Biochemist: The target is a GYD domain protein from Actinomycetes: MPTFVYLGNYTASGLEGAMRDGFESRVTAVSDLLEAHGGKLLQMGFCLGEYDFVIVADVPDRKTALIAPMVAGAAGTVSVSTIELISAIEMSEVASMAKSSDFRVAGSGGN

The starting binder is a nanobody: QVQLVETGGGLVQPGGSLKLSCAASGSISSFSGVGWYRQAPGKQRELVATMNSKGVIYSEDSVKGRFTISRDNAKNTVYLQMNSLKPEDTAVYYCNAWNISFQTQEYWGQGTQVTVSS

This is the structural model for those sequences.
């Protein structure tokens, strides 16, 4: 199952709601939404910096990965950047392919 | 220290049925969720079905209507009833349980082989 990272920020109304409802209830709300679609919450933390929260989750596929940020974003309570993690093995396979590839770098004068 | 042990796998003809069992060494009523996953040769492990602590069930589309996840809290056992089995259901089936916290704890069984072949 692919692993996704969600980097999020609360809107003013979203943060006010989280303060009122309690942040534990936000973790439960996220886990409930993911689990309804076959996802599993791996980790969620709050940081109130450049990002307000970070979520790490396993999901069945890319379509399922989009449900949580779409539902939460449409509610107007958060904005979310969605990141798919790529395994080290998969990255090494890509690097192997890249090493055998030719590319004309801009301004270099290709062979 | 939770251990999960799957049983009930085997060889079955297409259209047949199997019931997988997963015995837990701890109380399954305390888990946030339980589930079944499968891995066919040369493929990635895929979700089959899950049930959370509120009884919400998710099933993969390819098994929906054929496979049913259930649990018996008194026996600390999770089940997968598999009906109308197809050759594409051939895989190692894994039991999974998890607890949601700041960092979710996951537990996996060793797997049981299911082979659907004429």
């Amino acid at each position: 199952m692919p692993t996704f990272v969600y980097l999020g920020n609360y809107t003013a109304s979203g943060l006010e709601g989280a303060m009122r409802d309690g942040f534990e209830s936000r973790v439960t709300a996220v886990s409930d939404l993911l689990e309804a679609h076959g996802g599993k919450l791996l980790q969620m933390g709050f940081c109130l910096g450049e990002y307000d929260f970070v979520i790490v989750a396993d999901v069945p596929d890319r379509k399922t990965a989009l449900i949580a940020p779409m539902v939460a974003g449409a509610a107007g309570t958060v904005s979310v950047s969605t990141i798919e993690l790529i395994s080290a093995i998969e990255m090494s396979e890509v690097a192997s392919m890249a090493k055998s590839s030719d590319f004309r770098v801009a301004g270099s004068g290709g062979n | 220290q939770v251990q999960l042990v799957e049983t009930g796998g085997g060889l079955v003809q297409p259209g047949g049925s199997l019931k997988l069992s997963c015995a837990a060494s701890g109380s399954i009523s305390s888990f946030s969720g339980v589930g079944w996953y499968r891995q066919a040769p040369g493929k990635q492990r895929e979700l089959v079905a899950t049930m959370n602590s509120k009884g919400v069930i998710y099933s993969e589309d390819s098994v929906k209507g054929r496979f049913t996840i259930s649990r018996d809290n008194a026996k600390n056992t999770v089940y997968l009833q598999m009906n109308s089995l197809k050759p594409e259901d051939t895989a190692v089936y894994y039991c999974n349980a998890w607890n949601i916290s700041f960092q979710t704890q996951e537990y996996w069984g060793q797997g049981t082989q299911v082979t659907v072949s004429s």

Where do they meet?

Structural biologist: The site spans the target's helical residues from Val27 to His37, the loop residue Gly38, and a strand from Lys40 to Gly45. Broadly, the binder's CDR2 faces the helix and its CDR3 follows the strand. Numbering is sequential along each chain, not by an antibody scheme. All structures and binding outcomes here are computed, not measured.

Biochemist: Start with K54S/I100V/Q103P. Lys54 forms a salt bridge with target Asp32, Ile100 rests against target Ser31 and Leu41, and Gln103 against target Gln43.

Structural biologist: This mutant is predicted to be deleterious, so the starting design remains the reference. No reliable pose emerges. Removing a charge, trimming a hydrophobic side chain and constraining the backbone could each contribute.

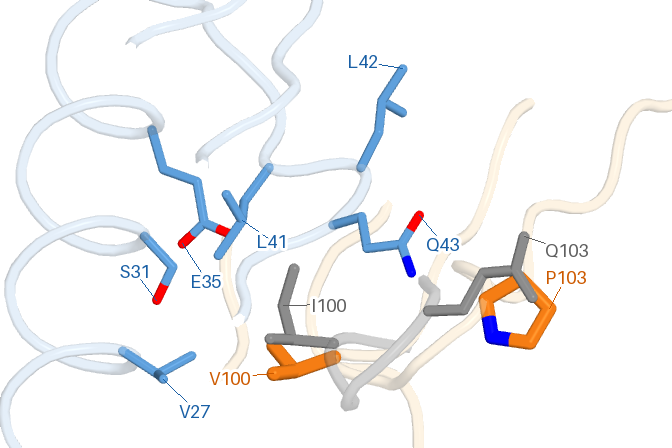
I100V and Q103P overlaid on the reference pose near target Ser31, Leu41 and Gln43, with old side chains gray, new ones orange and target residues blue. Here and below, any dashes link polar atoms that lie close in one sampled model; the text goes by what most predictions agree on, which may be fewer bonds.

Biochemist: In N52D/W98L, both original residues hydrogen-bond to target Glu35, and Trp98 also lies against it and target Lys40.

Structural biologist: The pair is expected to reduce affinity sharply, and its placement is uncertain. Aspartate may repel Glu35, while leucine lacks tryptophan's hydrogen-bond donor.

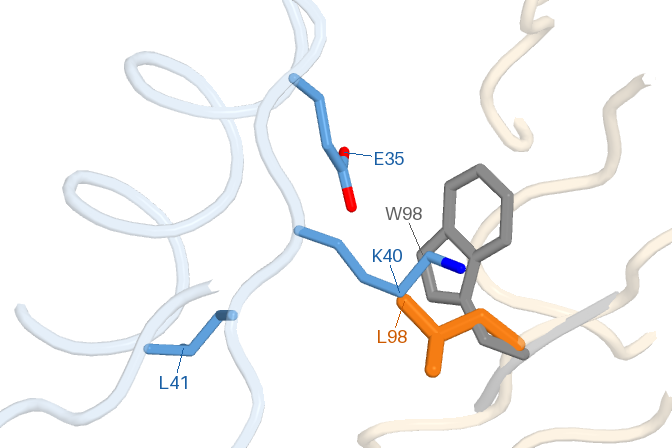
W98L overlaid on the reference pose beside target Glu35 and Lys40.

Biochemist: What about N52L/F102E? Besides Asn52, it replaces Phe102, which only grazes the target strand.

Structural biologist: It is predicted to be strongly deleterious, with no dependable pose. Leucine cannot hydrogen-bond to target Glu35, though the charge added at 102 could matter too.

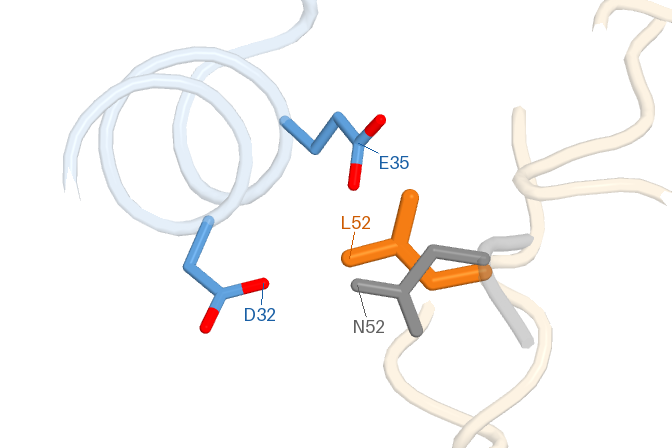
N52L overlaid on the reference pose near target Asp32 and Glu35.

Biochemist: Next is T104L. Thr104 hydrogen-bonds to the backbone of target Leu41 and Leu42, and leans on Leu42.

Structural biologist: This is expected to enhance affinity and becomes the reference. Leu104 keeps the backbone-to-backbone bond with Leu42 and nestles against target Lys40 and Leu42. Binder Phe102 gains a backbone bond with target Met44 and contacts with Gln43 and Gly45. Nonpolar packing and better strand pairing probably outweigh the lost hydroxyl and a few contacts lost elsewhere.

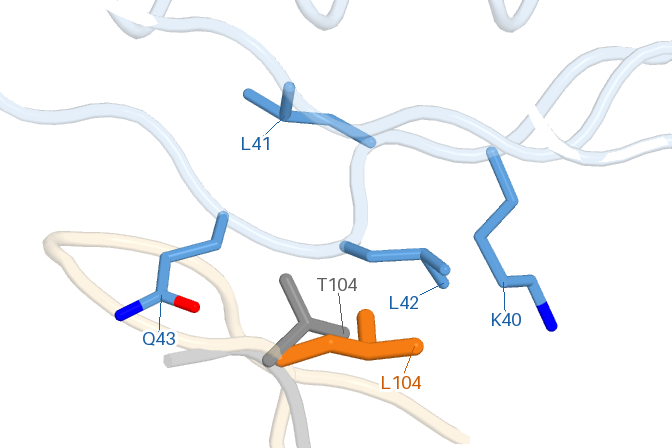
T104L beside target Lys40, Leu41 and Leu42.

Biochemist: Y58H/F102K/L104R changes both of those strand contacts, plus binder Tyr58, which covers target His37 and Gly38.

Structural biologist: It is predicted to be highly deleterious, and no trustworthy pose results. Three packing residues become more polar, and arginine may be repelled by target Lys40.

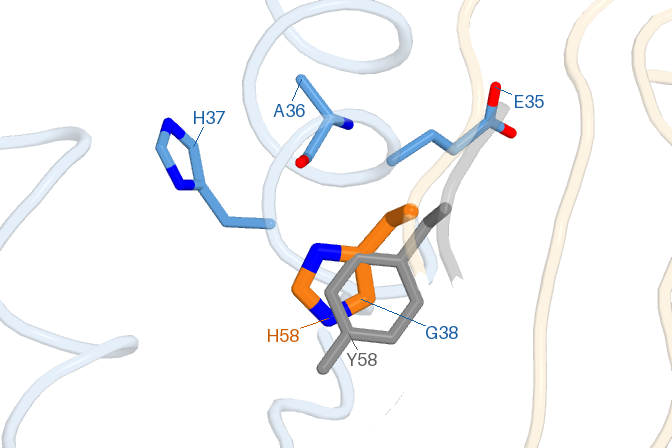
Y58H near target His37 and Gly38.

Biochemist: And I100G alone? Ile100 now contacts target Leu41.

Structural biologist: It is expected to reduce affinity greatly. Without a credible pose, I can only infer that the hydrophobic contact matters, or that glycine makes CDR3 too flexible.

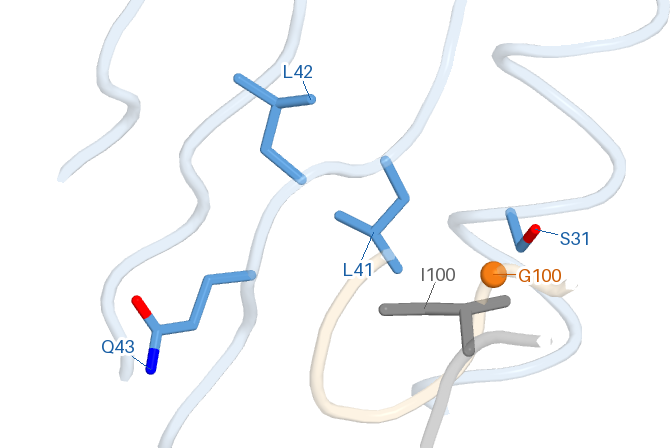
I100G near target Leu41 and Leu42.

Biochemist: Take N52T/Q103I. Asn52 still bonds to target Glu35, while Gln103 now only brushes target Leu42 and Gln43.

Structural biologist: This is predicted to be beneficial and is the new reference. Thr52 hydrogen-bonds to target Asp32, binder Thr50 picks up Glu35, and Ile103 settles against Gln43. Binder Lys54 loses its salt bridge, and two hydrogen bonds to target Lys40 disappear. Hydroxyls serving both acids may compensate, as may the added strand packing, but the substitutions cannot be credited separately.

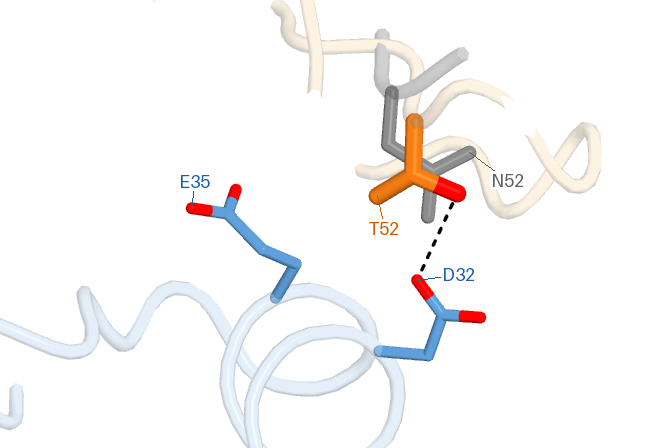
N52T beside target Asp32 and Glu35.

Biochemist: How about S32Q/K54R/V56T? Binder Ser32 has no stable contact, Lys54 touches target Thr28 and Asp32, and Val56 touches target Asp32 and Ala36.

Structural biologist: It is predicted to be neutral, so the reference stands. Arg54 restores the salt bridge with Asp32, but Thr52 loses its bond there and Thr56 retains only Ala36. Gln32 hardly reaches target Thr28. Gains and losses may cancel.

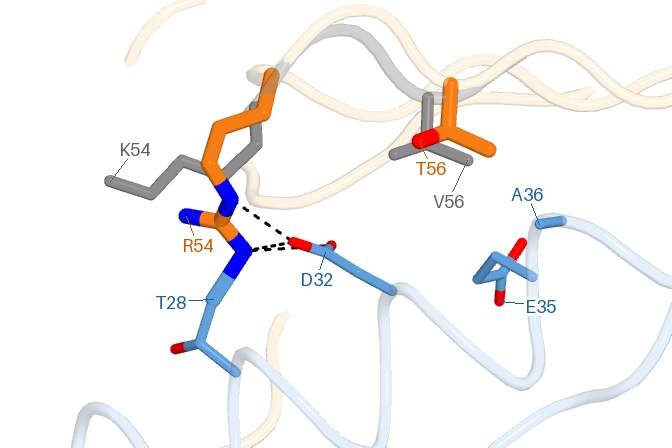
V56T and K54R near target Thr28, Asp32 and Ala36.

Biochemist: In W98N/S101Y, Trp98 lies against target Glu35, and Ser101 skims target Val27 and Met44.

Structural biologist: A large reduction in affinity is expected, and the pose is unresolved. As with leucine earlier, losing the broad indole surface may hurt, though tyrosine could also crowd the interface.

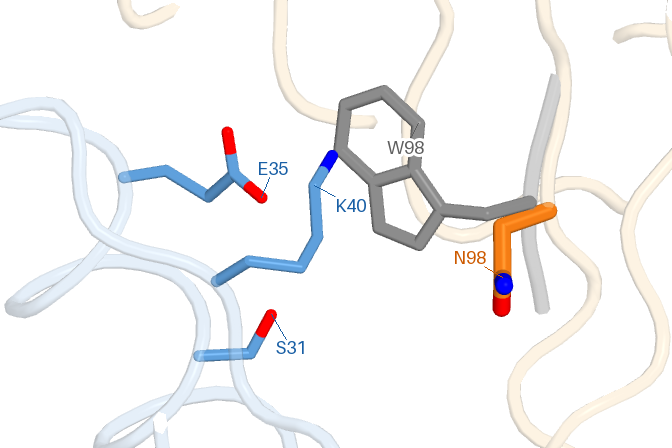
W98N overlaid on the reference pose near target Glu35 and Lys40.

Biochemist: S32Q/K54R/Y58F revisits two substitutions, now with a change at Tyr58, which sits on target Ala36, His37 and Gly38.

Structural biologist: This is expected to enhance affinity, and it becomes the reference. Phe58 keeps all three contacts, so the hydroxyl looks dispensable. Arg54 bridges to target Asp32 while Thr52 keeps its bond, and Ile100 adds target Val27 and Leu42. The difference from the neutral mutant could reflect Phe58, retaining Val56, or both.

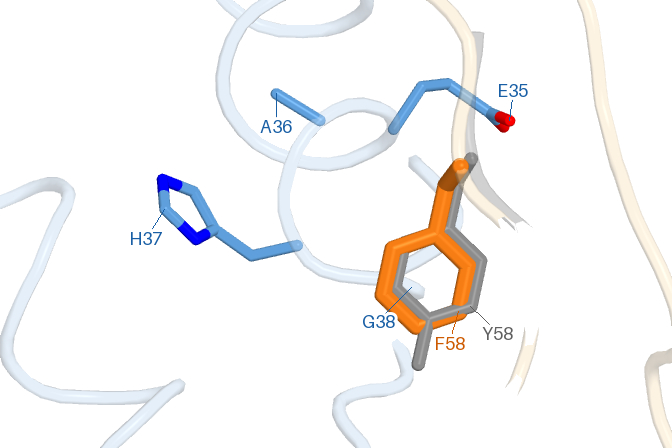
Y58F against target Ala36, His37 and Gly38.

Biochemist: T50S/V56I/F58A alters that ring, Thr50, which bonds to target Glu35, and Val56, which contacts target Asp32 and Ala36.

Structural biologist: It is predicted to be markedly deleterious. Ile56 preserves both contacts, but Ser50 scarcely meets Glu35 and Ala58 reaches only Ala36. The lost hydrogen bond and ring packing are the likely costs.

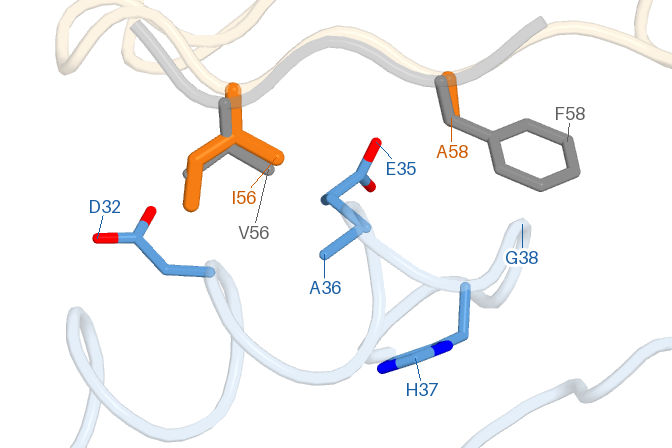
F58A and V56I near target Asp32, Ala36, His37 and Gly38.

Biochemist: What of R54H/L104K? Arg54 pairs with target Asp32, and Leu104 lies against target Lys40 and Leu42.

Structural biologist: This is expected to reduce affinity substantially, with no convincing pose. Histidine, shorter and mostly uncharged, probably forfeits the salt bridge, while lysine would bring like charge near Lys40.

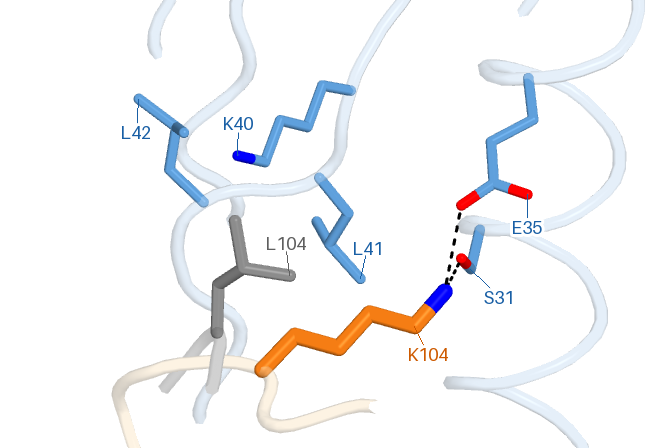
L104K near target Lys40 and Leu42.

Biochemist: F58N/L104I replaces the ring over target His37 and Gly38, and swaps the leucine on the strand for its isomer.

Structural biologist: It is predicted to be very deleterious and cannot be placed reliably. Asparagine offers less packing surface, and isoleucine's branching may fit poorly, but either could be responsible.

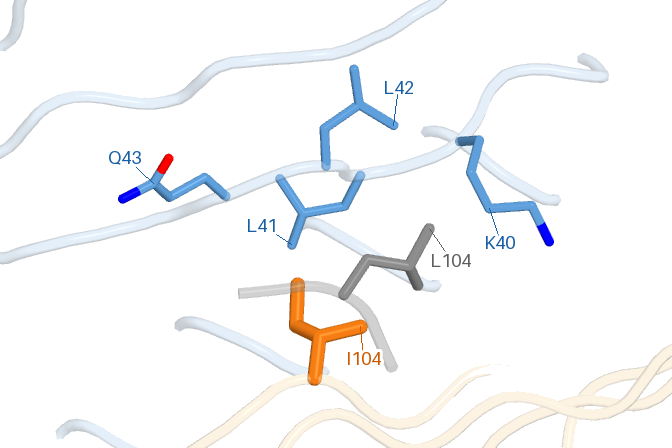
L104I overlaid on the reference pose beside target Lys40 and Leu42.

Biochemist: Consider T52L/F102D/L104A. Thr52 bonds to target Asp32, Phe102 meets target Met44 and Gly45, and Leu104 holds target Leu42.

Structural biologist: Affinity is expected to fall steeply, and no clear pose appears. Leucine again leaves position 52 without a donor, and the other substitutions presumably strip packing from the strand.

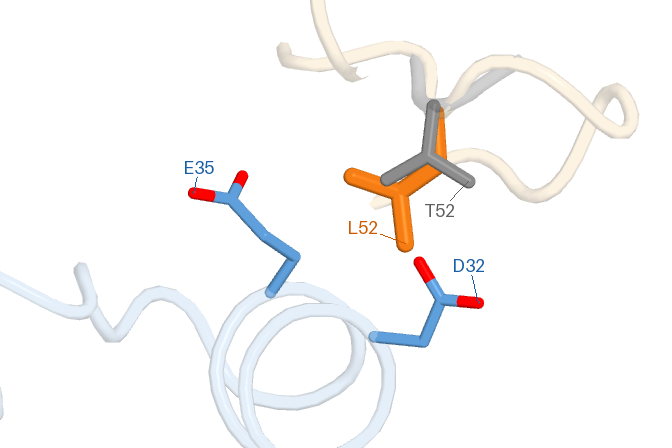
T52L overlaid on the reference pose near target Asp32 and Glu35.

Biochemist: And F58V/S101E? Phe58 spans target Ala36 to Gly38, while Ser101 has only marginal contact.

Structural biologist: This is predicted to be severely deleterious, without a well-defined pose. Valine may be too small to replace the ring, though the new charge confounds that reading.

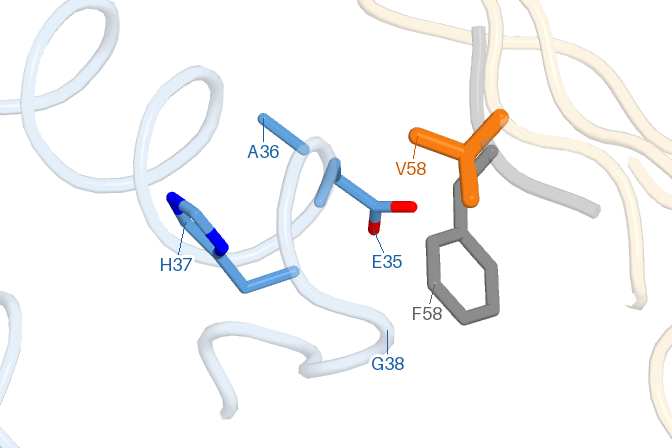
F58V near target Ala36, His37 and Gly38.

Biochemist: F102L/L104V keeps both residues hydrophobic, where they contact target Gly45 and Leu42 respectively.

Structural biologist: It is expected to reduce affinity greatly. There is no firm pose to explain why, but size and shape may matter beyond hydrophobicity.

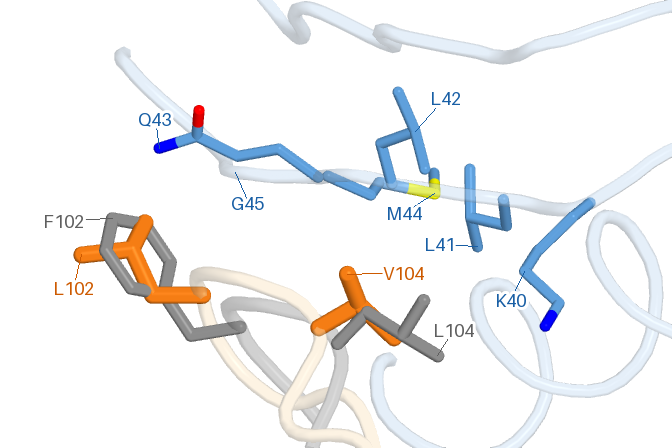
F102L and L104V along the target strand from Lys40 to Gly45.

Biochemist: Which design is best overall?

Structural biologist: The one carrying S32Q/N52T/K54R/Y58F/Q103I/T104L. It has a confidently modelled interface and is predicted to be far better than the start: QVQLVETGGGLVQPGGSLKLSCAASGSISSFQGVGWYRQAPGKQRELVATMTSRGVIFSEDSVKGRFTISRDNAKNTVYLQMNSLKPEDTAVYYCNAWNISFILQEYWGQGTQVTVSS

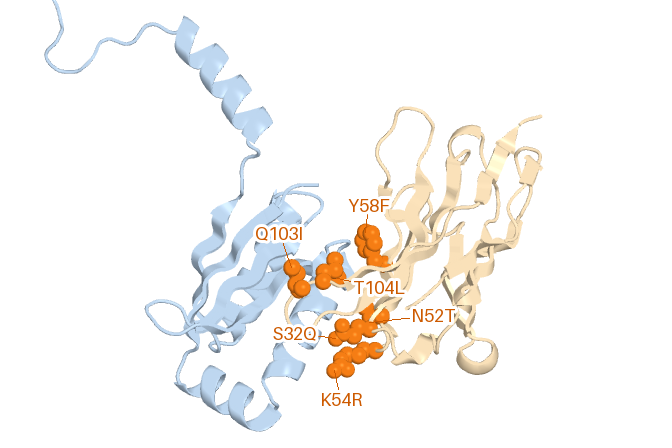
The final complex, with the target pale blue, the binder pale orange and the side chains that differ from the start as orange spheres.

Biochemist: So what does this target want?

Structural biologist: At the helix, the predictions favor donors and positive charge facing target Asp32 and Glu35, supplied by binder Thr50, Thr52 and Arg54, with Val56 and Trp98 packing alongside. They also favor a six-membered aromatic ring at binder position 58, over target Ala36 to Gly38.

Along the strand, they favor backbone pairing with target Leu42 and Met44, supported by binder Ile100, Phe102, Ile103 and Leu104. They disfavor shrinking residues 58, 98 or 100, aspartate or leucine at 52, and charged or smaller side chains at 102 and 104. Only T104L and I100G appear alone, so the other preferences are inferred from combinations.